Mutating a nanobody against a bacterial YheU family protein

The target was a bacterial YheU family protein: MDPRDRFIEVPQTMLPADTRRALLEAFVTRQGYDTTDVGEGMAGWVAELEGQLSRGKLLIVHDIGTESTEVMTLEQWQSFGRQLADDEEEGD

The starting binder was this nanobody, numbered sequentially along its chain: DVQLQESGGGLVQAGGSLRLSCAASGSSIRSYIMGWWRQAPGKEREFVARIDIDGKIVLADSVKGRFTISIDSAENTLALQMNRLKPEDTAVYYCFAFNYEEYWGQGTQVTVSS

Co-folded model of the target and the binder:
Amino acid sequence: MDPRDRFIEVPQTMLPADTRRALLEAFVTRQGYDTTDVGEGMAGWVAELEGQLSRGKLLIVHDIGTESTEVMTLEQWQSFGRQLADDEEEGD
Amino acid sequence: DVQLQESGGGLVQAGGSLRLSCAASGSSIRSYIMGWWRQAPGKEREFVARIDIDGKIVLADSVKGRFTISIDSAENTLALQMNRLKPEDTAVYYCFAFNYEEYWGQGTQVTVSS
Repeated sequence: MDPRDRFIEVPQTMLPADTRRALLEAFVTRQGYDTTDVGEGMAGWVAELEGQLSRGKLLIVHDIGTESTEVMTLEQWQSFGRQLADDEEEGD
Repeated sequence: DVQLQESGGGLVQAGGSLRLSCAASGSSIRSYIMGWWRQAPGKEREFVARIDIDGKIVLADSVKGRFTISIDSAENTLALQMNRLKPEDTAVYYCFAFNYEEYWGQGTQVTVSS
């Protein structure tokens, strides 16, 4: 069983715009991106990340078990899936 | 927003087939990611299948090749065709819809006897 099956990939257009922006801003902060740059700062990062969502490099995922929605990279998602599978196998 | 009502559960012998249906009301089913989850006594709720808004289907590995999920937009219903049923498929099956918020049906019992 793939433990990632409890998660839903959420299309970016499904979320209210304010909610999507808040999730992307939280991701920027969690990744430690510098938002003090001149010009658009946080808004610039959010716009770039929206492009990454459209290209499939960034995912919005919803965890049914915790009723939580998060942003992660495709690489983070793939790594997360390997970790969950390893944990599940240890129970034998 | 949306109300979900499952039907089609019951008792079936191993190797048999059963078709679950989920009627949606209050909103168009096409506005939601739709799916099925199940929960056996004493176990955590387990993903079974879903259809994303764009029609992409995801099935749990344990049911691939045996279960088929589909939407009937004209009837505003979600279906789960379950073939080659096994005793380990015994569970309460829940219809599920998602559009930022989670919506769940009451569940329908499926019991597979050996």

All structures and binding outcomes described here came from a predictive model rather than from measurement.

The first mutant carried D52Y in CDR2, where the binder's D52 had no steady contact with the target. With this mutation, the binder was predicted to bind about equally well. The tyrosine lay against target I8 and E9 and hydrogen-bonded to the E9 backbone, while binder R50 gained a hydrogen bond to the backbone of target D5. These added contacts brought no clear benefit, and the starting sequence remained the working design.

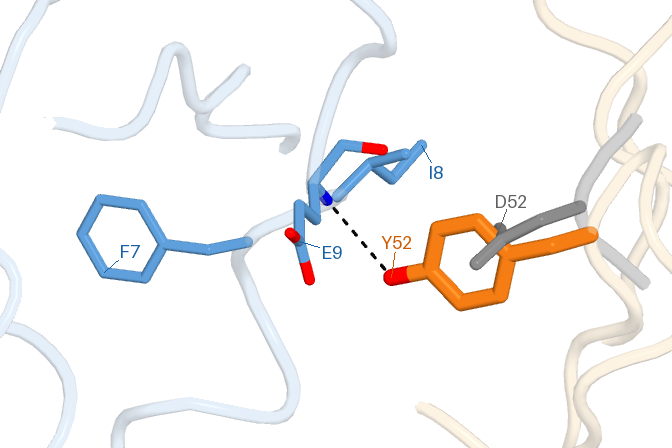
D52Y near target F7, I8 and E9, with the old side chain in gray, the new one in orange and target residues in blue. Only one of the repeated predictions is pictured each time, with dashes for its possible hydrogen bonds; the text goes by what most predictions agree on, which may be fewer bonds.

In CDR3, F98L replaced a phenylalanine that touched target I8, V10, M14 and H62. The binder bearing it outperformed the working design in the prediction and took its place. Leucine kept only I8 and H62, but binder W37 now reached target D5, I53 reached target P11, and the Y100 backbone hydrogen-bonded to target T69. The smaller, more flexible side chain may have let the surrounding residues settle closer to the target.

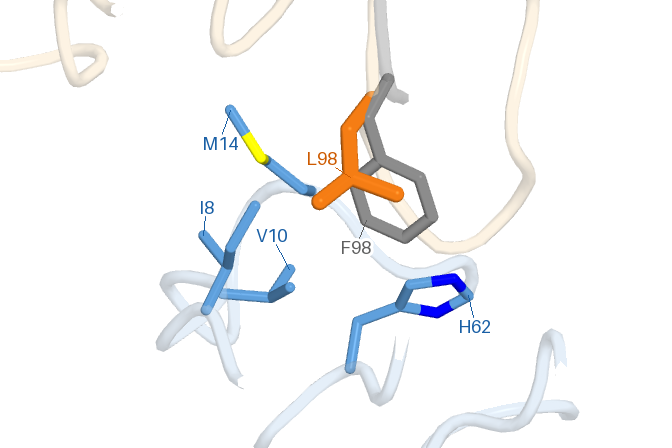
F98L among target I8, V10, M14 and H62.

Another mutant combined I53L, L98F and E102K. Binder I53 had rested on target P11 and M14, and L98 on I8 and H62. E102 had hydrogen-bonded to target H62 and touched I64 and the like-charged E67. Per the model, the combination probably lowered affinity sharply, and it was dropped. L53 kept the same partners and K102 formed a salt bridge with E67, but with phenylalanine restored, the binder's links to D5 through W37 and to T69 through Y100 disappeared. Undoing F98L plausibly contributed, and an attractive charge pair did not rescue the set.

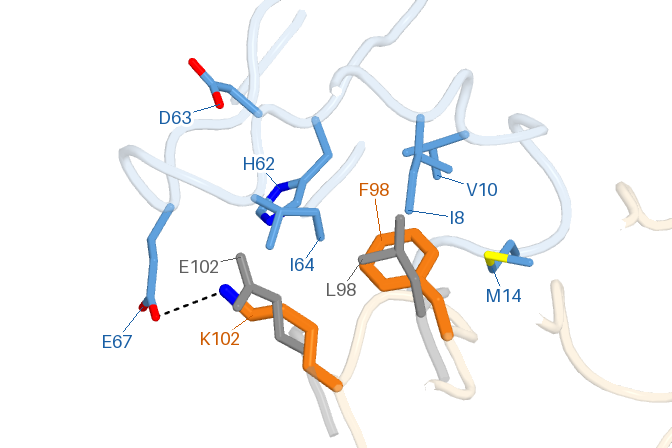
L98F and E102K with target I8, V10, M14, H62, I64 and E67.

D52Y then returned alongside E101R and E102S. Neither D52 nor E101 had held a steady target contact, while E102 sat on target H62 and I64, close to E67. With these mutations, the binder was expected to bind better, and all were carried forward. S102 kept the hydrogen bond to H62 without placing a negative charge beside E67. Y52 only grazed target I8 and E9, and R101 grazed H62. Binder L98 gained target V10 and W104 gained I64, though I53 lost P11. Shedding acidic side chains may have suited this acidic target, but the individual contributions could not be separated.

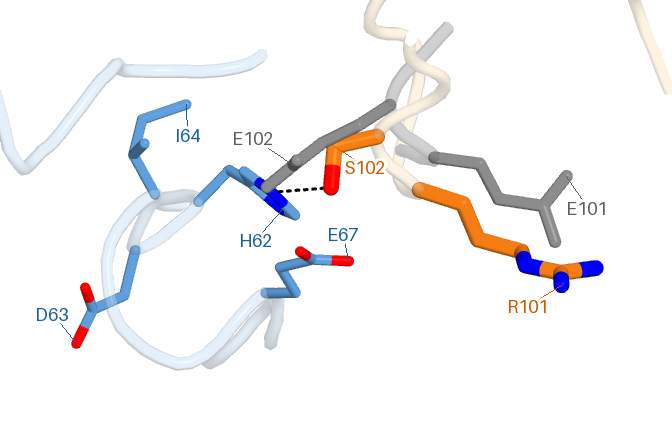
E102S and E101R near target H62, D63, I64 and E67.

Y100I changed a CDR3 tyrosine that lay on target L15, P16 and T19 and hydrogen-bonded through its backbone to T69. The binder bearing it was predicted to perform like the working design, which stayed unchanged. Isoleucine kept the backbone bond and touched T19, L23 and T69. It apparently traded one set of largely nonpolar contacts for a comparable one, so the aromatic ring seemed dispensable.

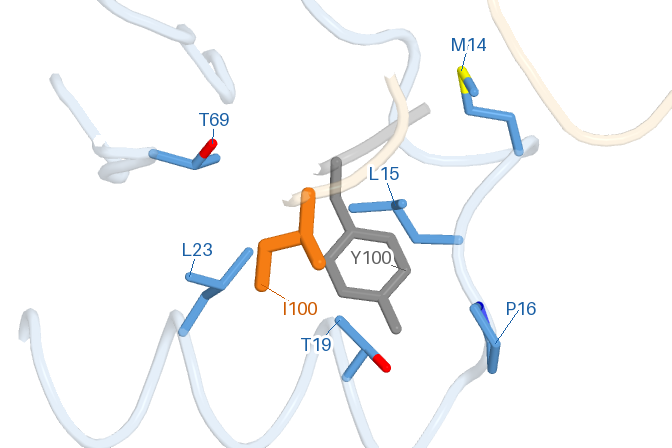
Y100I with target M14, L15, P16, T19, L23 and T69.

In CDR1, S31V replaced a serine that just brushed target M14. Per the model, this mutation probably left affinity about the same, and it was not kept. Valine made equally faint contact, suggesting that a small side chain here lay too far out for added hydrophobicity to matter.

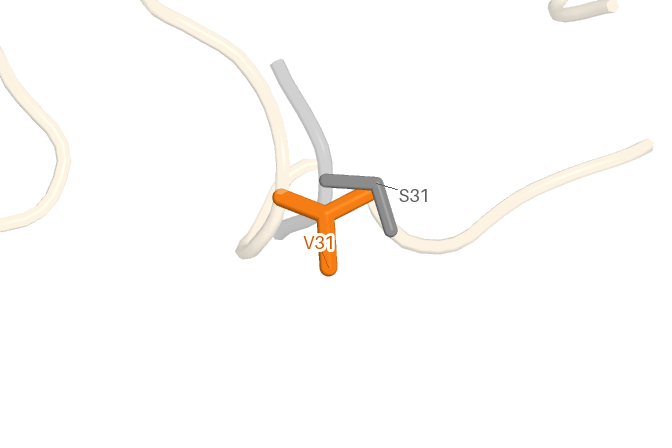
S31V, with no target residue close enough to be drawn.

S31Y, I33Y and R101S were tested together. Binder I33 had rested on target M14, whereas S31 and R101 had only skimmed M14 and H62, respectively. With this set, the binder was predicted to bind worse, so the working design stood. Y31 and S101 remained marginal. Y33 spread across target I8, P11 and M14, but binder L98 lost V10. The larger ring at 33 may have disturbed the neighboring packing, although it was not tested alone.

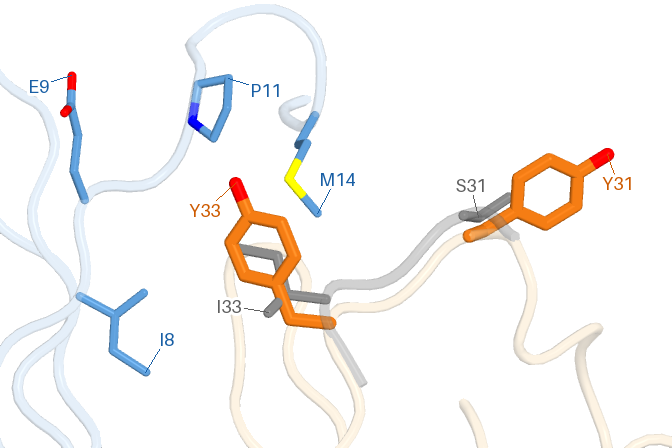
I33Y and S31Y near target I8, E9, P11 and M14.

The next mutant paired F96W with Y100I in CDR3. F96 had touched target I8 and I64, and Y100 had covered L15, P16 and T19, with its backbone bonded to T69. The binder bearing both outperformed the working design in the model and replaced it. W96 kept I8 and I64, while I100 touched L15, T19 and T69 and retained the backbone bond. Binder Y52 gained target P11 and W104 hydrogen-bonded to E67, though S102 lay less snugly on H62. Since Y100I alone had been neutral in the same background, the gain probably depended on tryptophan, whose larger ring may have covered the two isoleucines more fully.

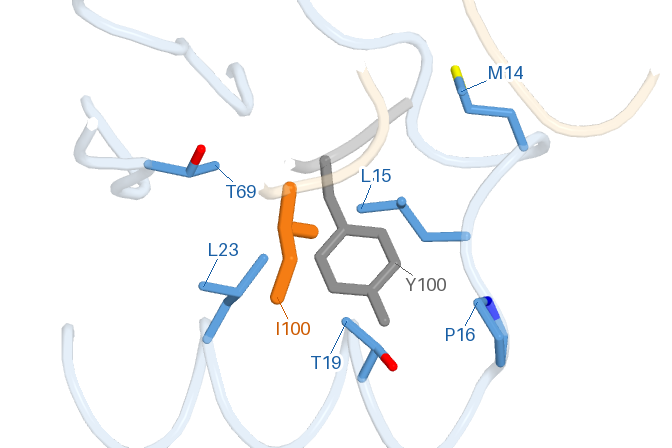
Y100I beside target M14, L15, P16, T19, L23 and T69.

W96Q, N99R and I100N followed. Binder W96 had covered target I8 and I64, N99 had lightly touched V10, M14 and L15, and I100 had contacted L15, T19 and T69. Per the model, these mutations probably reduced affinity greatly, and they were discarded. The mutant could not be placed reliably on the target, so its contacts were unknown. Putting polar or charged groups against so much nonpolar surface was a plausible cause.

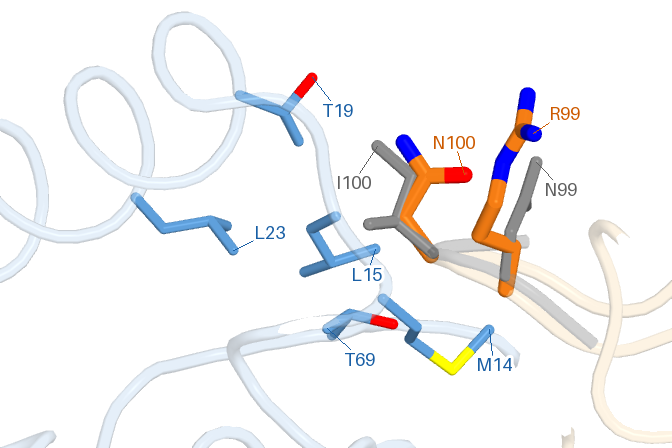
I100N and N99R overlaid on the earlier design's pose, near target M14, L15, T19, L23 and T69.

S31R and L98V altered a serine at the fringe of target M14 and a leucine in contact with I8, V10 and H62. With both mutations, the binder was expected to bind worse, and neither was retained. R31 stayed peripheral, V98 touched only H62, and binder I53 lost M14. Valine was probably too short to reach the target's I8 and V10, though an effect of the arginine could not be excluded.

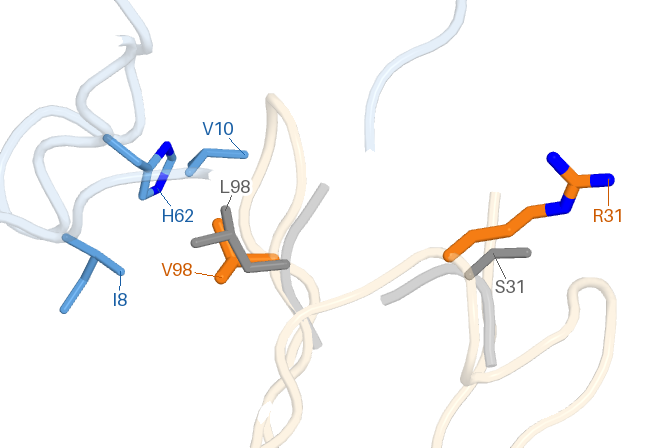
L98V and S31R, with target I8, V10 and H62.

I53R, L98I and I100H came as a set. Binder I53 had leaned on target M14, L98 on I8, V10 and H62, and I100 on L15, T19 and T69. The binder bearing them was predicted to fall far short of the working design and was set aside. No dependable binding geometry emerged to explain the result. Arginine and histidine brought polarity to largely nonpolar sites, and isoleucine branches closer to the backbone than leucine does, so any of them could have interfered.

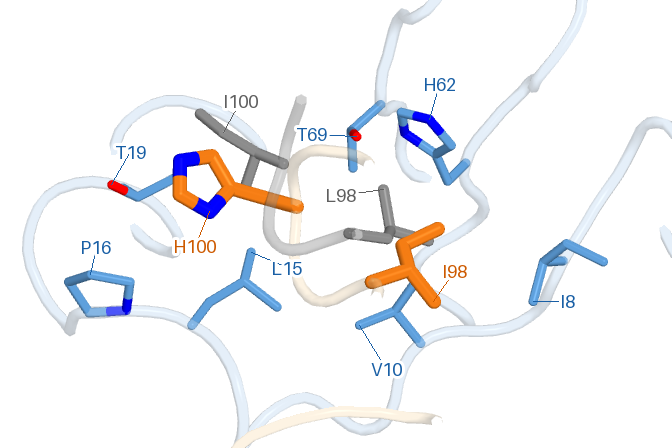
I100H and L98I with target I8, V10, L15, P16, T19, H62 and T69.

A further mutant combined I33L, Y52V and N99W. Binder I33 had touched target M14 and Y52 had touched P11, while N99 had skirted V10, M14 and L15. Per the model, the combination probably weakened binding severely, and the working design was kept. Here too, the binder's placement was uncertain. Tryptophan may have been too bulky for the space at 99, but there were no trustworthy contacts to support that reading.

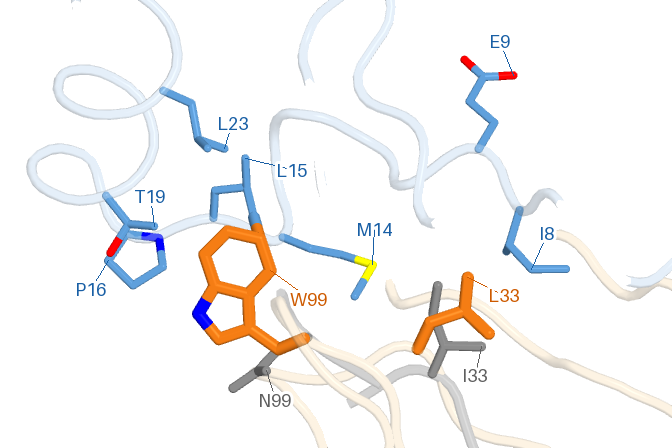
N99W and I33L near target I8, E9, M14, L15, P16, T19 and L23.

I53P and R101H replaced a CDR2 isoleucine resting on target M14 and a CDR3 arginine that brushed H62 and T69. With this pair, the binder was predicted to bind better, and it became the working design. P53 still lay on M14, and H101 only grazed H62, so the contacts did not explain the gain. Proline restricts backbone motion and might have steadied CDR2, but its effect was not separated from that of histidine.

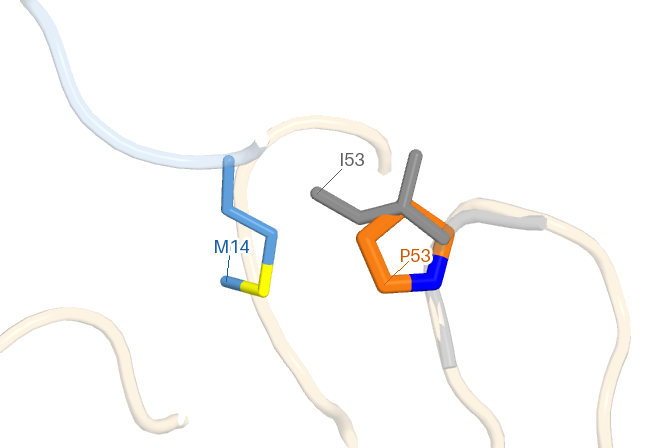
I53P beside target M14.

P53L and I100G were then introduced, changing the proline on target M14 and the isoleucine on L15, T19 and T69. The binder bearing them greatly underperformed the working design in the prediction and was not kept. G100 preserved the backbone hydrogen bond to T69 but had no side chain to cover the surface around it. L53 hardly reached M14, and binder I33 and Y52 lost M14 and P11, respectively. Looser packing across all three CDRs probably accounted for the drop.

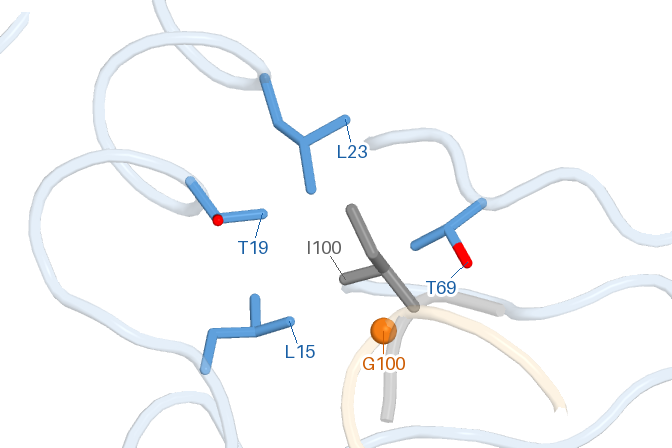
I100G with target L15, T19, L23 and T69.

W96Y, L98T and H101L all fell in CDR3. W96 had contacted target I8 and I64, L98 had contacted I8, V10 and H62, and H101 had skimmed H62. Per the model, they probably cut affinity substantially, so none was carried forward. Y96 kept the same partners, and L101 grazed H62 and E67. T98 hydrogen-bonded to H62 but gave up I8 and V10, which binder I33 picked up, and W104 lost its bond to target E67. As with valine, a short side chain at 98 seemed a poor substitute for leucine, even with a new hydrogen bond.

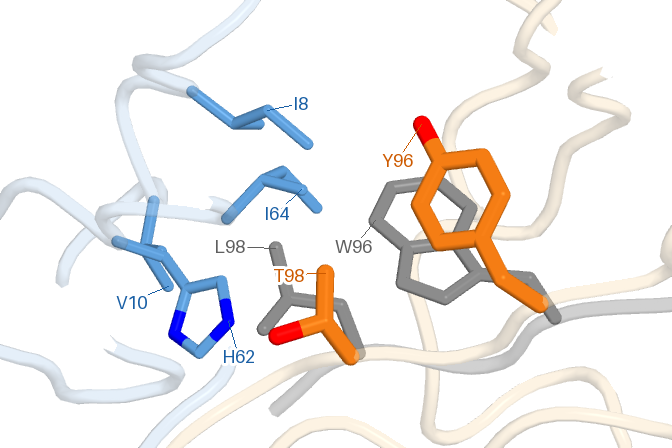
L98T and W96Y among target I8, V10, H62 and I64.

L98F was also tried with I100G, replacing the leucine on target I8, V10 and H62 and the isoleucine on L15, T19 and T69. With these mutations, the binder was expected to bind far worse, and the working design stood. F98 lost I8, and G100 merely brushed L15, without the backbone bond to T69. Binder Y52 gained a hydrogen bond to the target's E9 backbone, but W37 lost D5, and S102 and W104 lost their bonds to H62 and E67. Extra bulk at 98 and a gap at 100 may together have unseated CDR3.

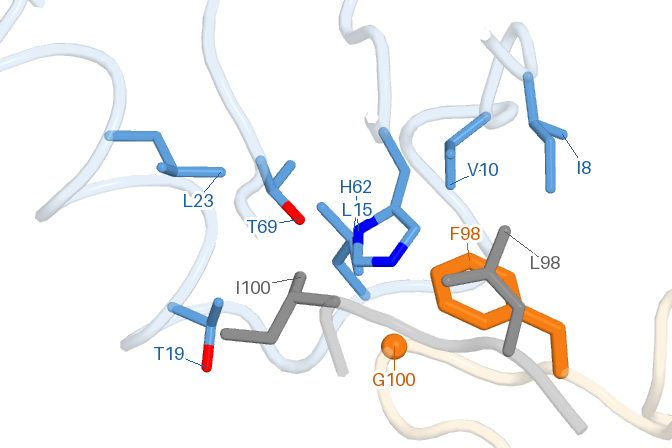
L98F and I100G with target I8, V10, L15, T19, L23, H62 and T69.

Y52E and W96F changed the tyrosine on target P11 and the tryptophan on I8 and I64. The binder bearing them underperformed the working design in the model and was dropped. E52 scarcely touched P11, and F96 kept only I8. Binder S102 settled against target H62, but W104 lost its hydrogen bond to E67. That bond had first appeared in the mutant carrying F96W, suggesting that tryptophan helped position the binder, although the added negative charge could also have hurt.

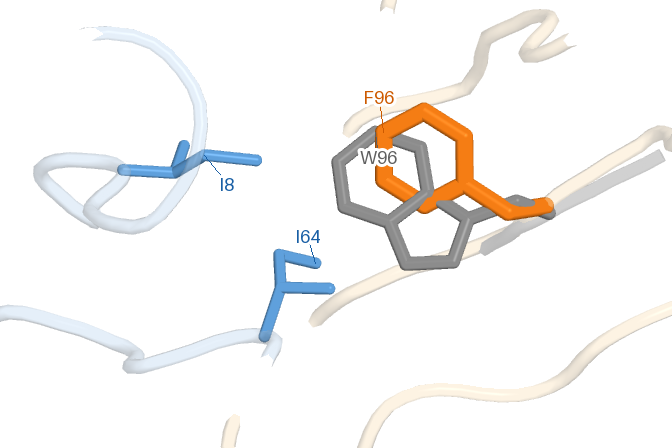
W96F near target I8 and I64.

Y52D and I100N replaced the tyrosine on target P11 and the isoleucine on L15, T19 and T69. Per the model, the pair probably lowered affinity, and it was not adopted. D52 had no steady target contact, while N100 kept all of isoleucine's partners and the backbone bond. Losing the ring on P11, placing a polar amide against L15, or both could have been responsible.

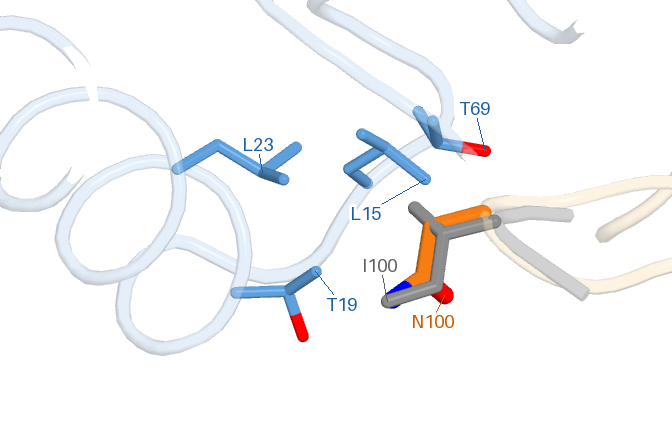
I100N with target L15, T19, L23 and T69.

The best design overall was the working design established by I53P and R101H. It differed from the start by D52Y, I53P, F96W, F98L, Y100I, E101H and E102S, had a confidently modelled interface, and was predicted to bind far better.

Its sequence was: DVQLQESGGGLVQAGGSLRLSCAASGSSIRSYIMGWWRQAPGKEREFVARIYPDGKIVLADSVKGRFTISIDSAENTLALQMNRLKPEDTAVYYCWALNIHSYWGQGTQVTVSS

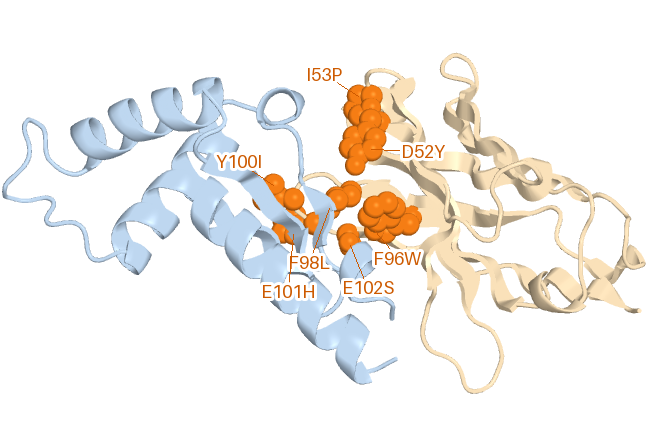
The whole final complex, with the target in pale blue, the binder in pale orange and side chains that differ from the start as orange spheres.

For this target, the predictions favored a closely fitted, mostly hydrophobic CDR3. That meant tryptophan at 96 over target I8 and I64, leucine at 98 against I8, V10 and H62, and isoleucine or tyrosine at 100 near L15 and T19, with its backbone bonded to T69. A small, neutral serine at 102 kept the hydrogen bond to target H62. Around this core, binder I33 and P53 met target M14, and Y52 covered P11. In the framework, W37 touched target M1, D5 and I64, F47 touched D5, E44 bonded to the M1 backbone, and W104 touched I64 and bonded to E67. Binder positions 31 and 101 made little direct contact.

The predictions disfavored phenylalanine at 98. They also went against combinations that shortened 98, put glycine or a polar residue at 100, enlarged 99, replaced W96 or restored an acid at 52, although those mutations were never isolated. A new salt bridge or hydrogen bond did not make up for poorer packing in the modelled complexes.